A minibinder against thioredoxin H2-2

The starting design was a 94-residue minibinder that paired its first strand with a strand of thioredoxin H2-2 from Mesangiospermae and rested its first helix on the adjoining hydrophobic surface.

Target sequence: MMVINFTASWCGPCRTIEPAIKVLAAKFTDVIFVKIDVDELMSVSEEWKVQTMPTFVLVKKGMEVDKVVGAKKDELQRKIERQRF

Starting design: SEEEEELLEKMREALELAEDIAEEILEKIPSPIPMMDIIIGGFEIIFRKNGDVEVYEIDENGKSERAEGEEARELIERFMKRYREILEERRRRQ

Predicted starting complex, target first:
């Protein structure tokens, strides 16, 4: 299972949640966490339909199974717990 | 030591998987090339826009420390050269 975090350097909430994301990564060692910096990639953010940052896309077997829009640490943790099985 | 050898093997495995993931992302993102930060197997692996590859170990509290040691540095340099070749090939196809 993979969690893809679309982020940008200009995004305050993205920076604020970063320590919590690293704690989640240390807790769920069976989950791959990927952060993609899209500062210069506005067309990529539109293609992936990421209009609010941060956005976390949960992926299993190459397919999106869930999404968290915004810096919602508790929602992200709950969805990871549900999907990692 | 056995512990150092086990750590290096886990690091190699993490680097192989992270590179595969990075290549998949690059196939879906035409340009420019993004910075990618991948946490896998207890390692944080950063693929920089300039072709640098950085590796950190993540402890139980989520704190990252740069992977050290001559063998670790040699392994990382090998993957950094591979990543730079990947970036060069993509640039030539444009």
């Amino acid at each position: 299972m993979m969690v893809i975090n679309f982020t940008a350097s200009w995004c305050g909430p993205c920076r604020t949640i970063e320590p919590a994301i690293k704690v989640l990564a240390a807790k769920f060692t069976d989950v791959i966490f990927v952060k993609i910096d899209v500062d210069e990639l506005m067309s990529v953010s539109e293609e992936w339909k990421v209009q609010t940052m941060p956005t976390f896309v949960l992926v299993k077997k190459g397919m999106e199974v869930d999404k968290v829009v915004g810096a919602k640490k508790d929602e992200l943790q709950r969805k990871i717990e549900r999907q990692r099985f | 030591s056995e512990e150092e050898e086990e750590l290096l093997e886990k690091m190699r495995e993490a680097l192989e998987l992270a590179e595969d993931i990075a290549e998949e992302i690059l196939e879906k993102i035409p340009s420019p090339i993004p910075m990618m930060d991948i946490i896998i197997g207890g390692f944080e692996i950063i693929f920089r826009k300039n072709g640098d590859v950085e590796v950190y170990e993540i402890d139980e509290n989520g704190k990252s420390e740069r992977a050290e040691g001559e063998e670790a540095r040699e392994l990382i340099e090998r993957f950094m050269k591979r990543y730079r070749e990947i970036l060069e090939e993509r640039r030539r196809r444009q």

Binder Met35, Asp37 and Ile39 made backbone hydrogen bonds with target Asp37, Lys35 and Phe33, respectively. All structures and effects described here are computed predictions, untested by experiment. Each mutant was built from the best binder so far, the parent.

The first mutant combined proline 34 to leucine, methionine 35 to alanine and aspartate 37 to serine. The proline had touched target Ile36 and Leu41, the methionine target Asp37, and the aspartate target Lys35. With these mutations, predicted association seemed to hold, and the parent was kept. Leu34 gained a backbone hydrogen bond to target Asp37, perhaps offsetting a lost salt bridge to target Lys35.

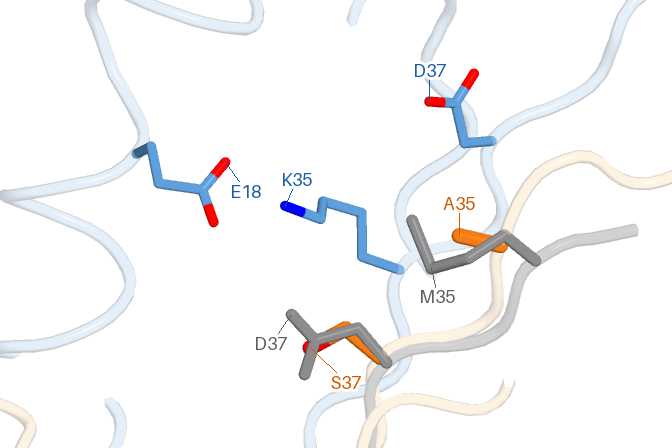
Aspartate 37 to serine and methionine 35 to alanine (old gray, new orange), with target Glu18, Lys35 and Asp37 (blue). These views use one predicted model apiece and draw its polar contacts as dashes; only those that persist from model to model count as bonds in the text.

Isoleucine 21 to valine, aspartate 37 to glutamate and isoleucine 40 to methionine came next. Both isoleucines had touched target Ile32, and the aspartate target Lys35. In the model, this mutant seemed to bind less strongly than the parent. All three positions kept their partners, so the contacts did not explain the decline.

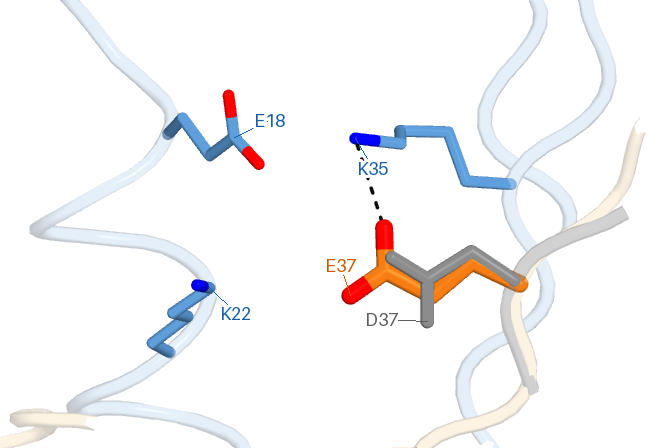
Aspartate 37 to glutamate, with target Glu18, Lys22 and Lys35.

Isoleucine 25 to methionine, lysine 49 to aspartate and glycine 69 to serine altered, respectively, a contact with target Ile36, a salt bridge to target Glu40 and a noncontacting position. The mutant was expected to fall far short of the parent in binding. Met25 only grazed target Met2 and the bridge disappeared; either loss may have mattered.

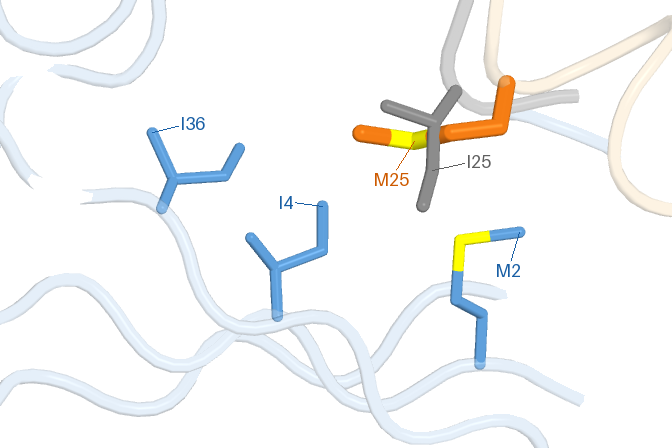
Isoleucine 25 to methionine, with the parent overlaid on the new pose, beside target Met2, Ile4 and Ile36.

Methionine 36 to isoleucine changed a residue that merely brushed target Lys35. The modelled complex formed about as readily, and the parent stayed. The isoleucine skimmed target Val34 and Lys35, suggesting that neither side chain contributed much.

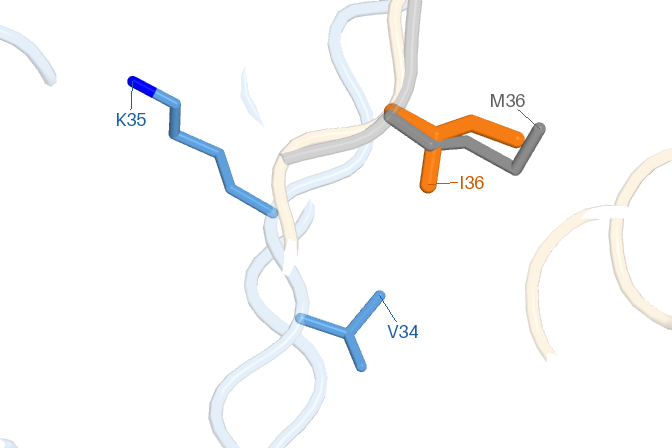
Methionine 36 to isoleucine, with target Val34 and Lys35.

Isoleucine 38 to serine replaced a side chain resting on target Val34. By prediction, it probably left the binder attached far less tightly. No reliable placement emerged for the mutant, suggesting that a small polar residue could not supply the hydrophobic anchoring needed here.

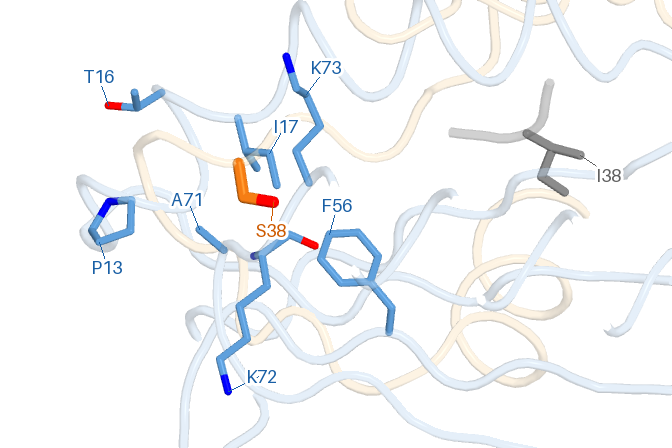
Isoleucine 38 to serine, overlaid on the parent's pose, with target Pro13, Thr16, Ile17 and Phe56.

Serine 64 to threonine, at a hydrogen bond to target Lys22, appeared detrimental to predicted binding. Thr64 lay against the lysine without that bond, possibly because its extra methyl group turned the hydroxyl away.

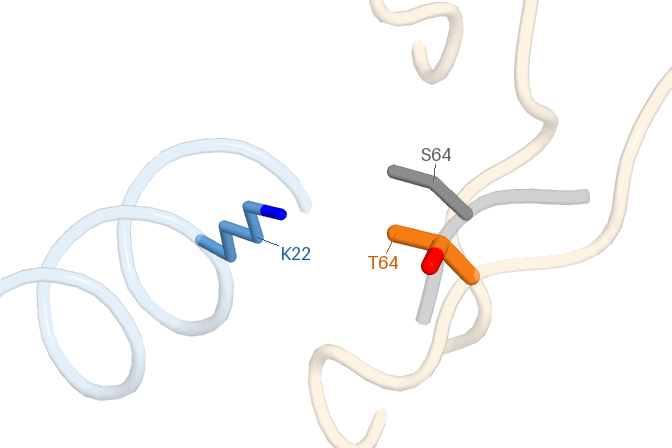
Serine 64 to threonine, with target Lys22.

Glutamate 60 to methionine, in a loop that scarcely reached target Ala26, followed. Computed association seemed to hold, and the parent was retained. Met60 was equally peripheral, which likely made its chemistry unimportant.

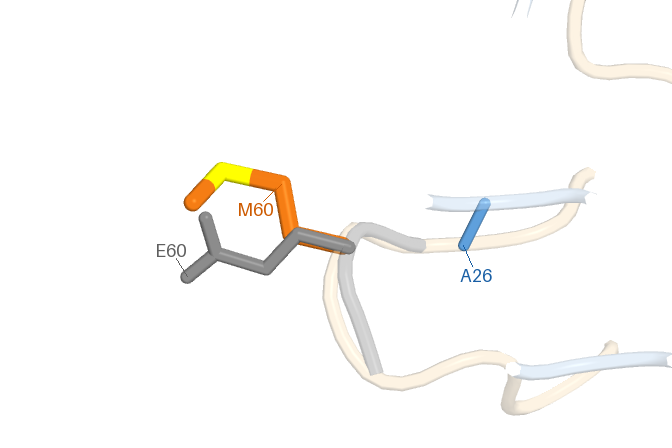
Glutamate 60 to methionine, with target Ala26.

Aspartate 37 to glutamate was then tried alone, lengthening the salt-bridge partner of target Lys35. This mutant seemed to bind about as strongly in the model and was not adopted. The bridge and backbone bond survived. This pointed to binder Val21 or Met40 as the earlier liability.

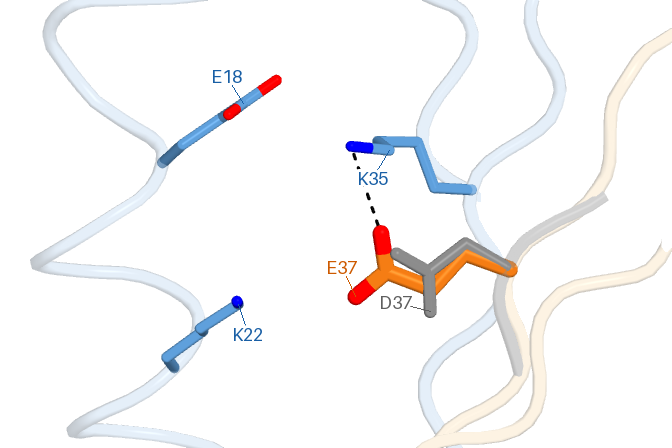
Aspartate 37 to glutamate, beside target Glu18, Lys22 and Lys35.

Aspartate 37 to glutamate was next joined by aspartate 59 to valine, at a faint contact with target Ala26, and serine 64 to glutamate, at the bond to target Lys22. Binding was expected to fall short of the parent's. Glu64 formed a salt bridge with that lysine, but Val59 lost contact and Glu37 approached target Glu18, where repulsion may have outweighed the gain.

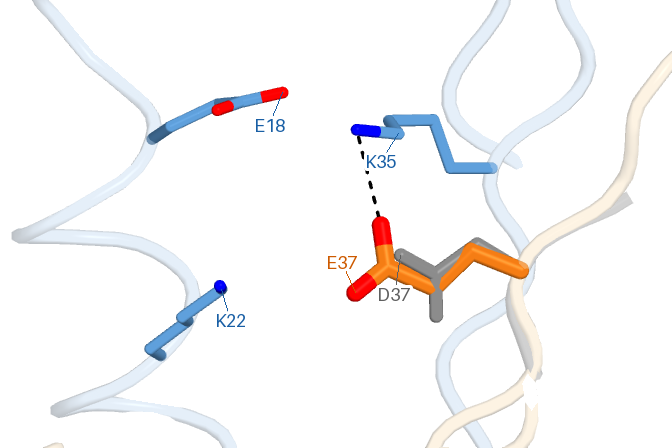
Aspartate 37 to glutamate in the triple mutant, with target Glu18, Lys22 and Lys35.

Proline 34 to arginine replaced the ring lying against target Ile36 and Leu41. The modelled complex formed more readily, and this mutant became the parent. Arg34 made a backbone hydrogen bond to target Asp37, while binder Ser31 bonded to target Ser43 and binder Ile29 and Ile33 met target Ile36. Proline lacks an amide hydrogen, so its removal plausibly extended the strand pairing. Leucine had made the same bond without net benefit, though alongside two other mutations.

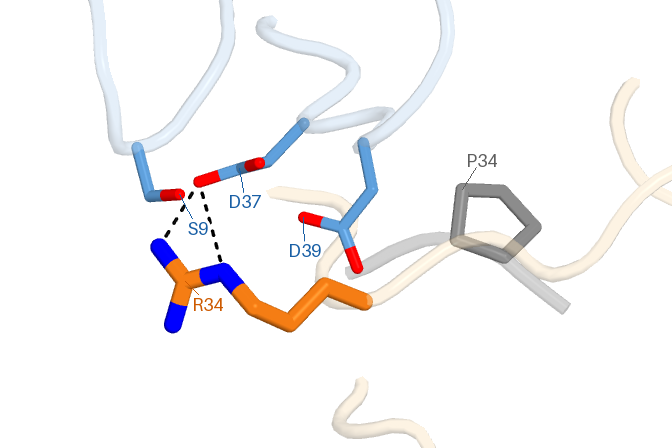
Proline 34 to arginine, with the earlier binder overlaid on the new pose, beside target Ser9, Asp37 and Asp39.

Arginine 34 to leucine, aspartate 37 to serine and isoleucine 39 to leucine changed residues paired with target Asp37, Lys35 and Phe33. This mutant seemed, by computation, to bind less strongly than the parent. Backbone pairing persisted and Leu39 added packing, so losing the salt bridge to target Lys35 or the bond to target Ser43 may have been responsible.

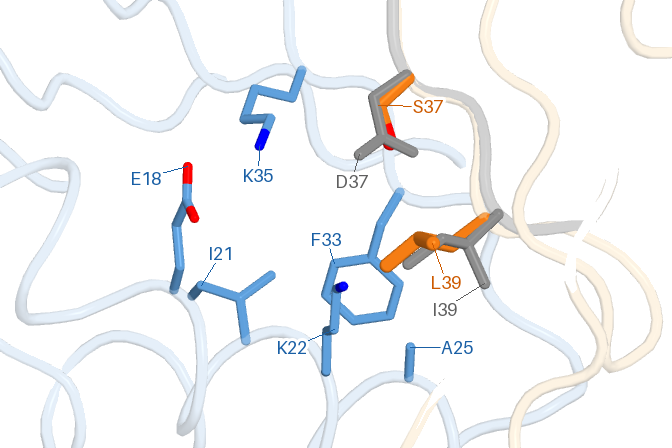
Isoleucine 39 to leucine and aspartate 37 to serine, with target Lys22, Ala25, Phe33 and Lys35.

Arginine 34 to tyrosine, aspartate 37 to glutamate and isoleucine 38 to histidine altered contacts with target Asp37, Lys35 and Val34. The mutant was expected to fall well below the parent in binding. The backbone bonds held, and His38 still touched target Val34. A polar ring probably suited that hydrophobic spot poorly, echoing serine, although Tyr34 could have contributed.

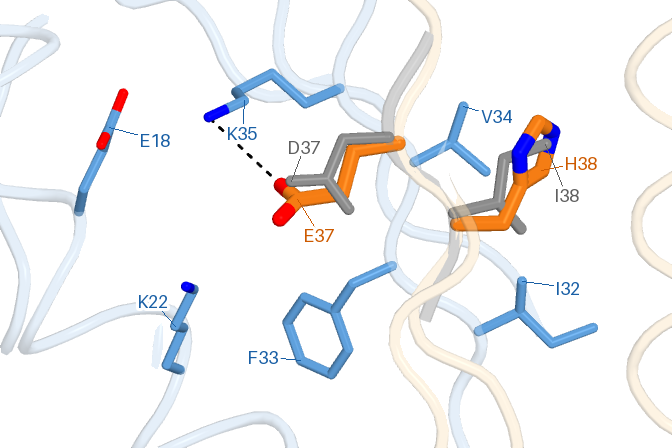
Aspartate 37 to glutamate and isoleucine 38 to histidine, with target Lys22, Ile32, Val34 and Lys35.

Isoleucine 29 to glycine, arginine 34 to methionine and glycine 62 to serine followed. The isoleucine had covered target Ile36 and Val44, the arginine had paired with target Asp37, and the glycine had skirted the helix bearing target Lys22. Predicted association seemed to deteriorate sharply. The binder shifted, Gly29 lost contact, Met34 lost the backbone bond and Ser62 pressed on the lysine. Both lost packing and crowding were plausible causes.

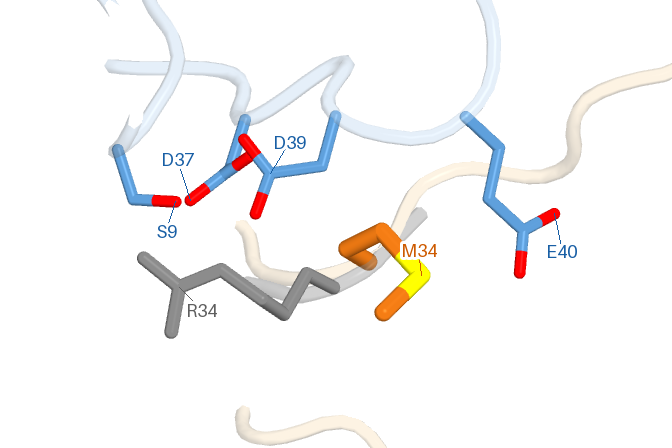
Arginine 34 to methionine, with target Ser9, Asp37, Asp39 and Glu40.

Isoleucine 40 to threonine changed a neighbor of target Ile32. In the model, the mutant seemed to bind far less strongly. Thr40 kept the contact, but the bond to target Ser43 vanished. The smaller, polar side chain presumably matched the hydrophobic surface poorly.

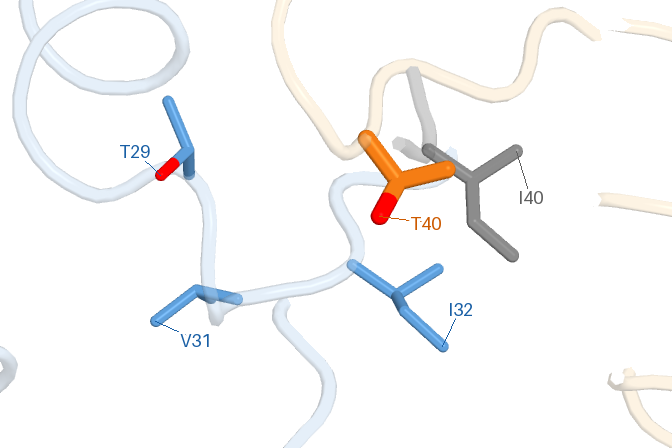
Isoleucine 40 to threonine, with target Thr29, Val31 and Ile32.

Isoleucine 21 to methionine, isoleucine 33 to tyrosine and methionine 36 to glutamate came together. Ile21 had touched target Met2 and Ile32, Ile33 target Ile36, and Met36, faintly, target Lys35. Binding was expected to trail the parent's. Glu36 formed a salt bridge with the lysine but neared target Asp37, the binder shifted, and Met21 lost both partners. Disrupted helix packing may have outweighed the new bridge.

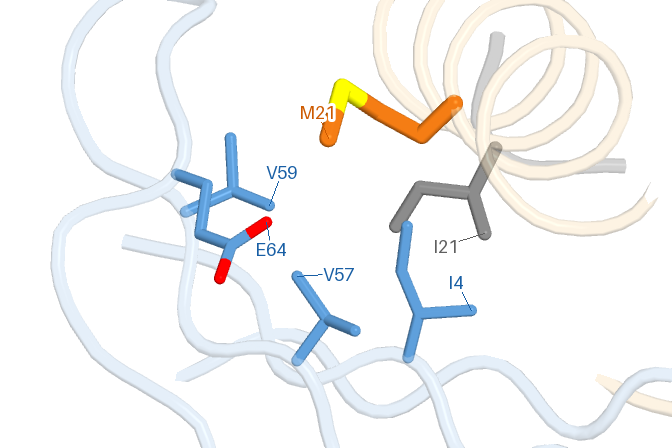
Isoleucine 21 to methionine, with the parent overlaid on the new pose, beside target Ile4, Val57 and Val59.

Isoleucine 39 to methionine replaced a side chain lying on target Ala25. The computed complex formed about as readily, and the parent stayed. Met39 also reached target Lys22 and Phe33, with its greater flexibility perhaps cancelling the benefit.

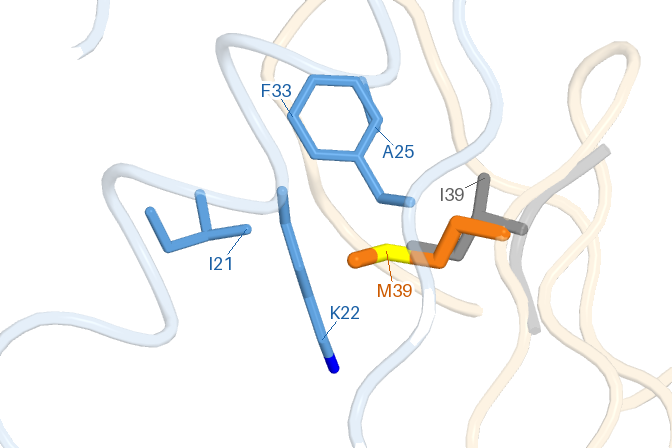
Isoleucine 39 to methionine, with target Ile21, Lys22, Ala25 and Phe33.

Aspartate 37 to glutamate, glutamate 44 to arginine and isoleucine 58 to leucine were then combined. The acids had formed salt bridges with target Lys35 and Lys22, respectively, both near target Glu18, while Ile58 had grazed target Ala26. By prediction, the mutant probably bound more tightly, and it became the parent. Glu37 switched its bridge to target Lys22, Arg44 lay against that lysine despite their like charges, and Leu58 settled on target Ala25 and Ala26. Better packing or one fewer acid near target Glu18 may have helped, but no single mutation could be credited.

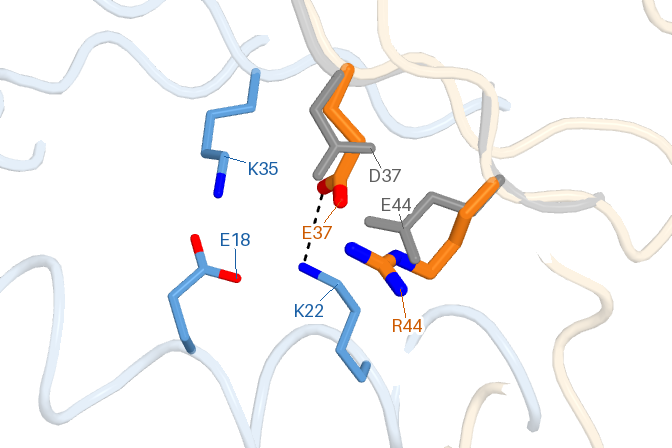
Aspartate 37 to glutamate and glutamate 44 to arginine, with target Glu18, Lys22 and Lys35.

Isoleucine 39 to phenylalanine, at a position now touching target Lys22, Ala25 and Phe33, appeared detrimental to modelled binding. Phe39 kept those partners, but target Lys22 lost its bridge to binder Glu37 and its packing with Arg44, suggesting that the ring displaced it.

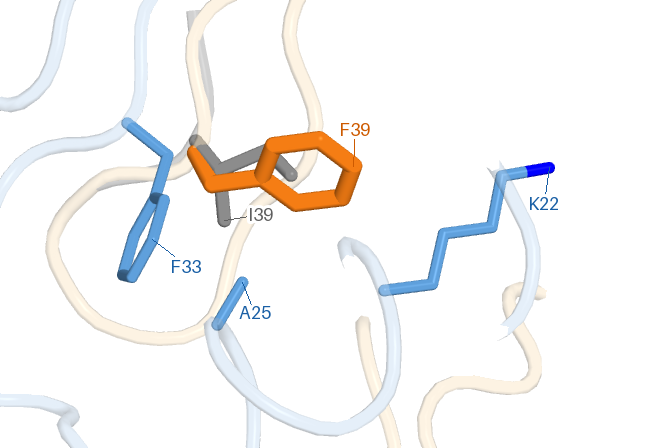
Isoleucine 39 to phenylalanine, with target Lys22, Ala25 and Phe33.

The best design carried Arg34, Glu37, Arg44 and Leu58. It was predicted to bind far better than the starting design, through a confidently modelled interface in which Arg34 also formed a salt bridge with target Asp37.

Final design: SEEEEELLEKMREALELAEDIAEEILEKIPSPIRMMEIIIGGFRIIFRKNGDVEVYELDENGKSERAEGEEARELIERFMKRYREILEERRRRQ

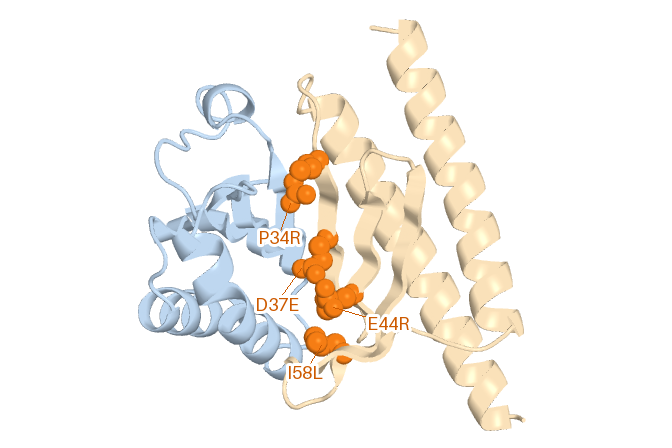
The final complex, with the target pale blue, the binder pale orange and mutated side chains as orange spheres.

Overall, the predictions favored a binder strand paired with target Phe33, Lys35 and Asp37, with arginine rather than proline at binder position 34. They favored isoleucines at binder positions 21, 25, 29, 38 and 40, covering target Met2, Ile32, Val34, Ile36 and Val44, although only 38 and 40 were tested singly. Near target Lys22, they favored isoleucine or methionine at binder position 39, serine at 64, and Glu37, Arg44 and Leu58 as a set. They disfavored phenylalanine at 39 and, most strongly, polar side chains at 38 or 40.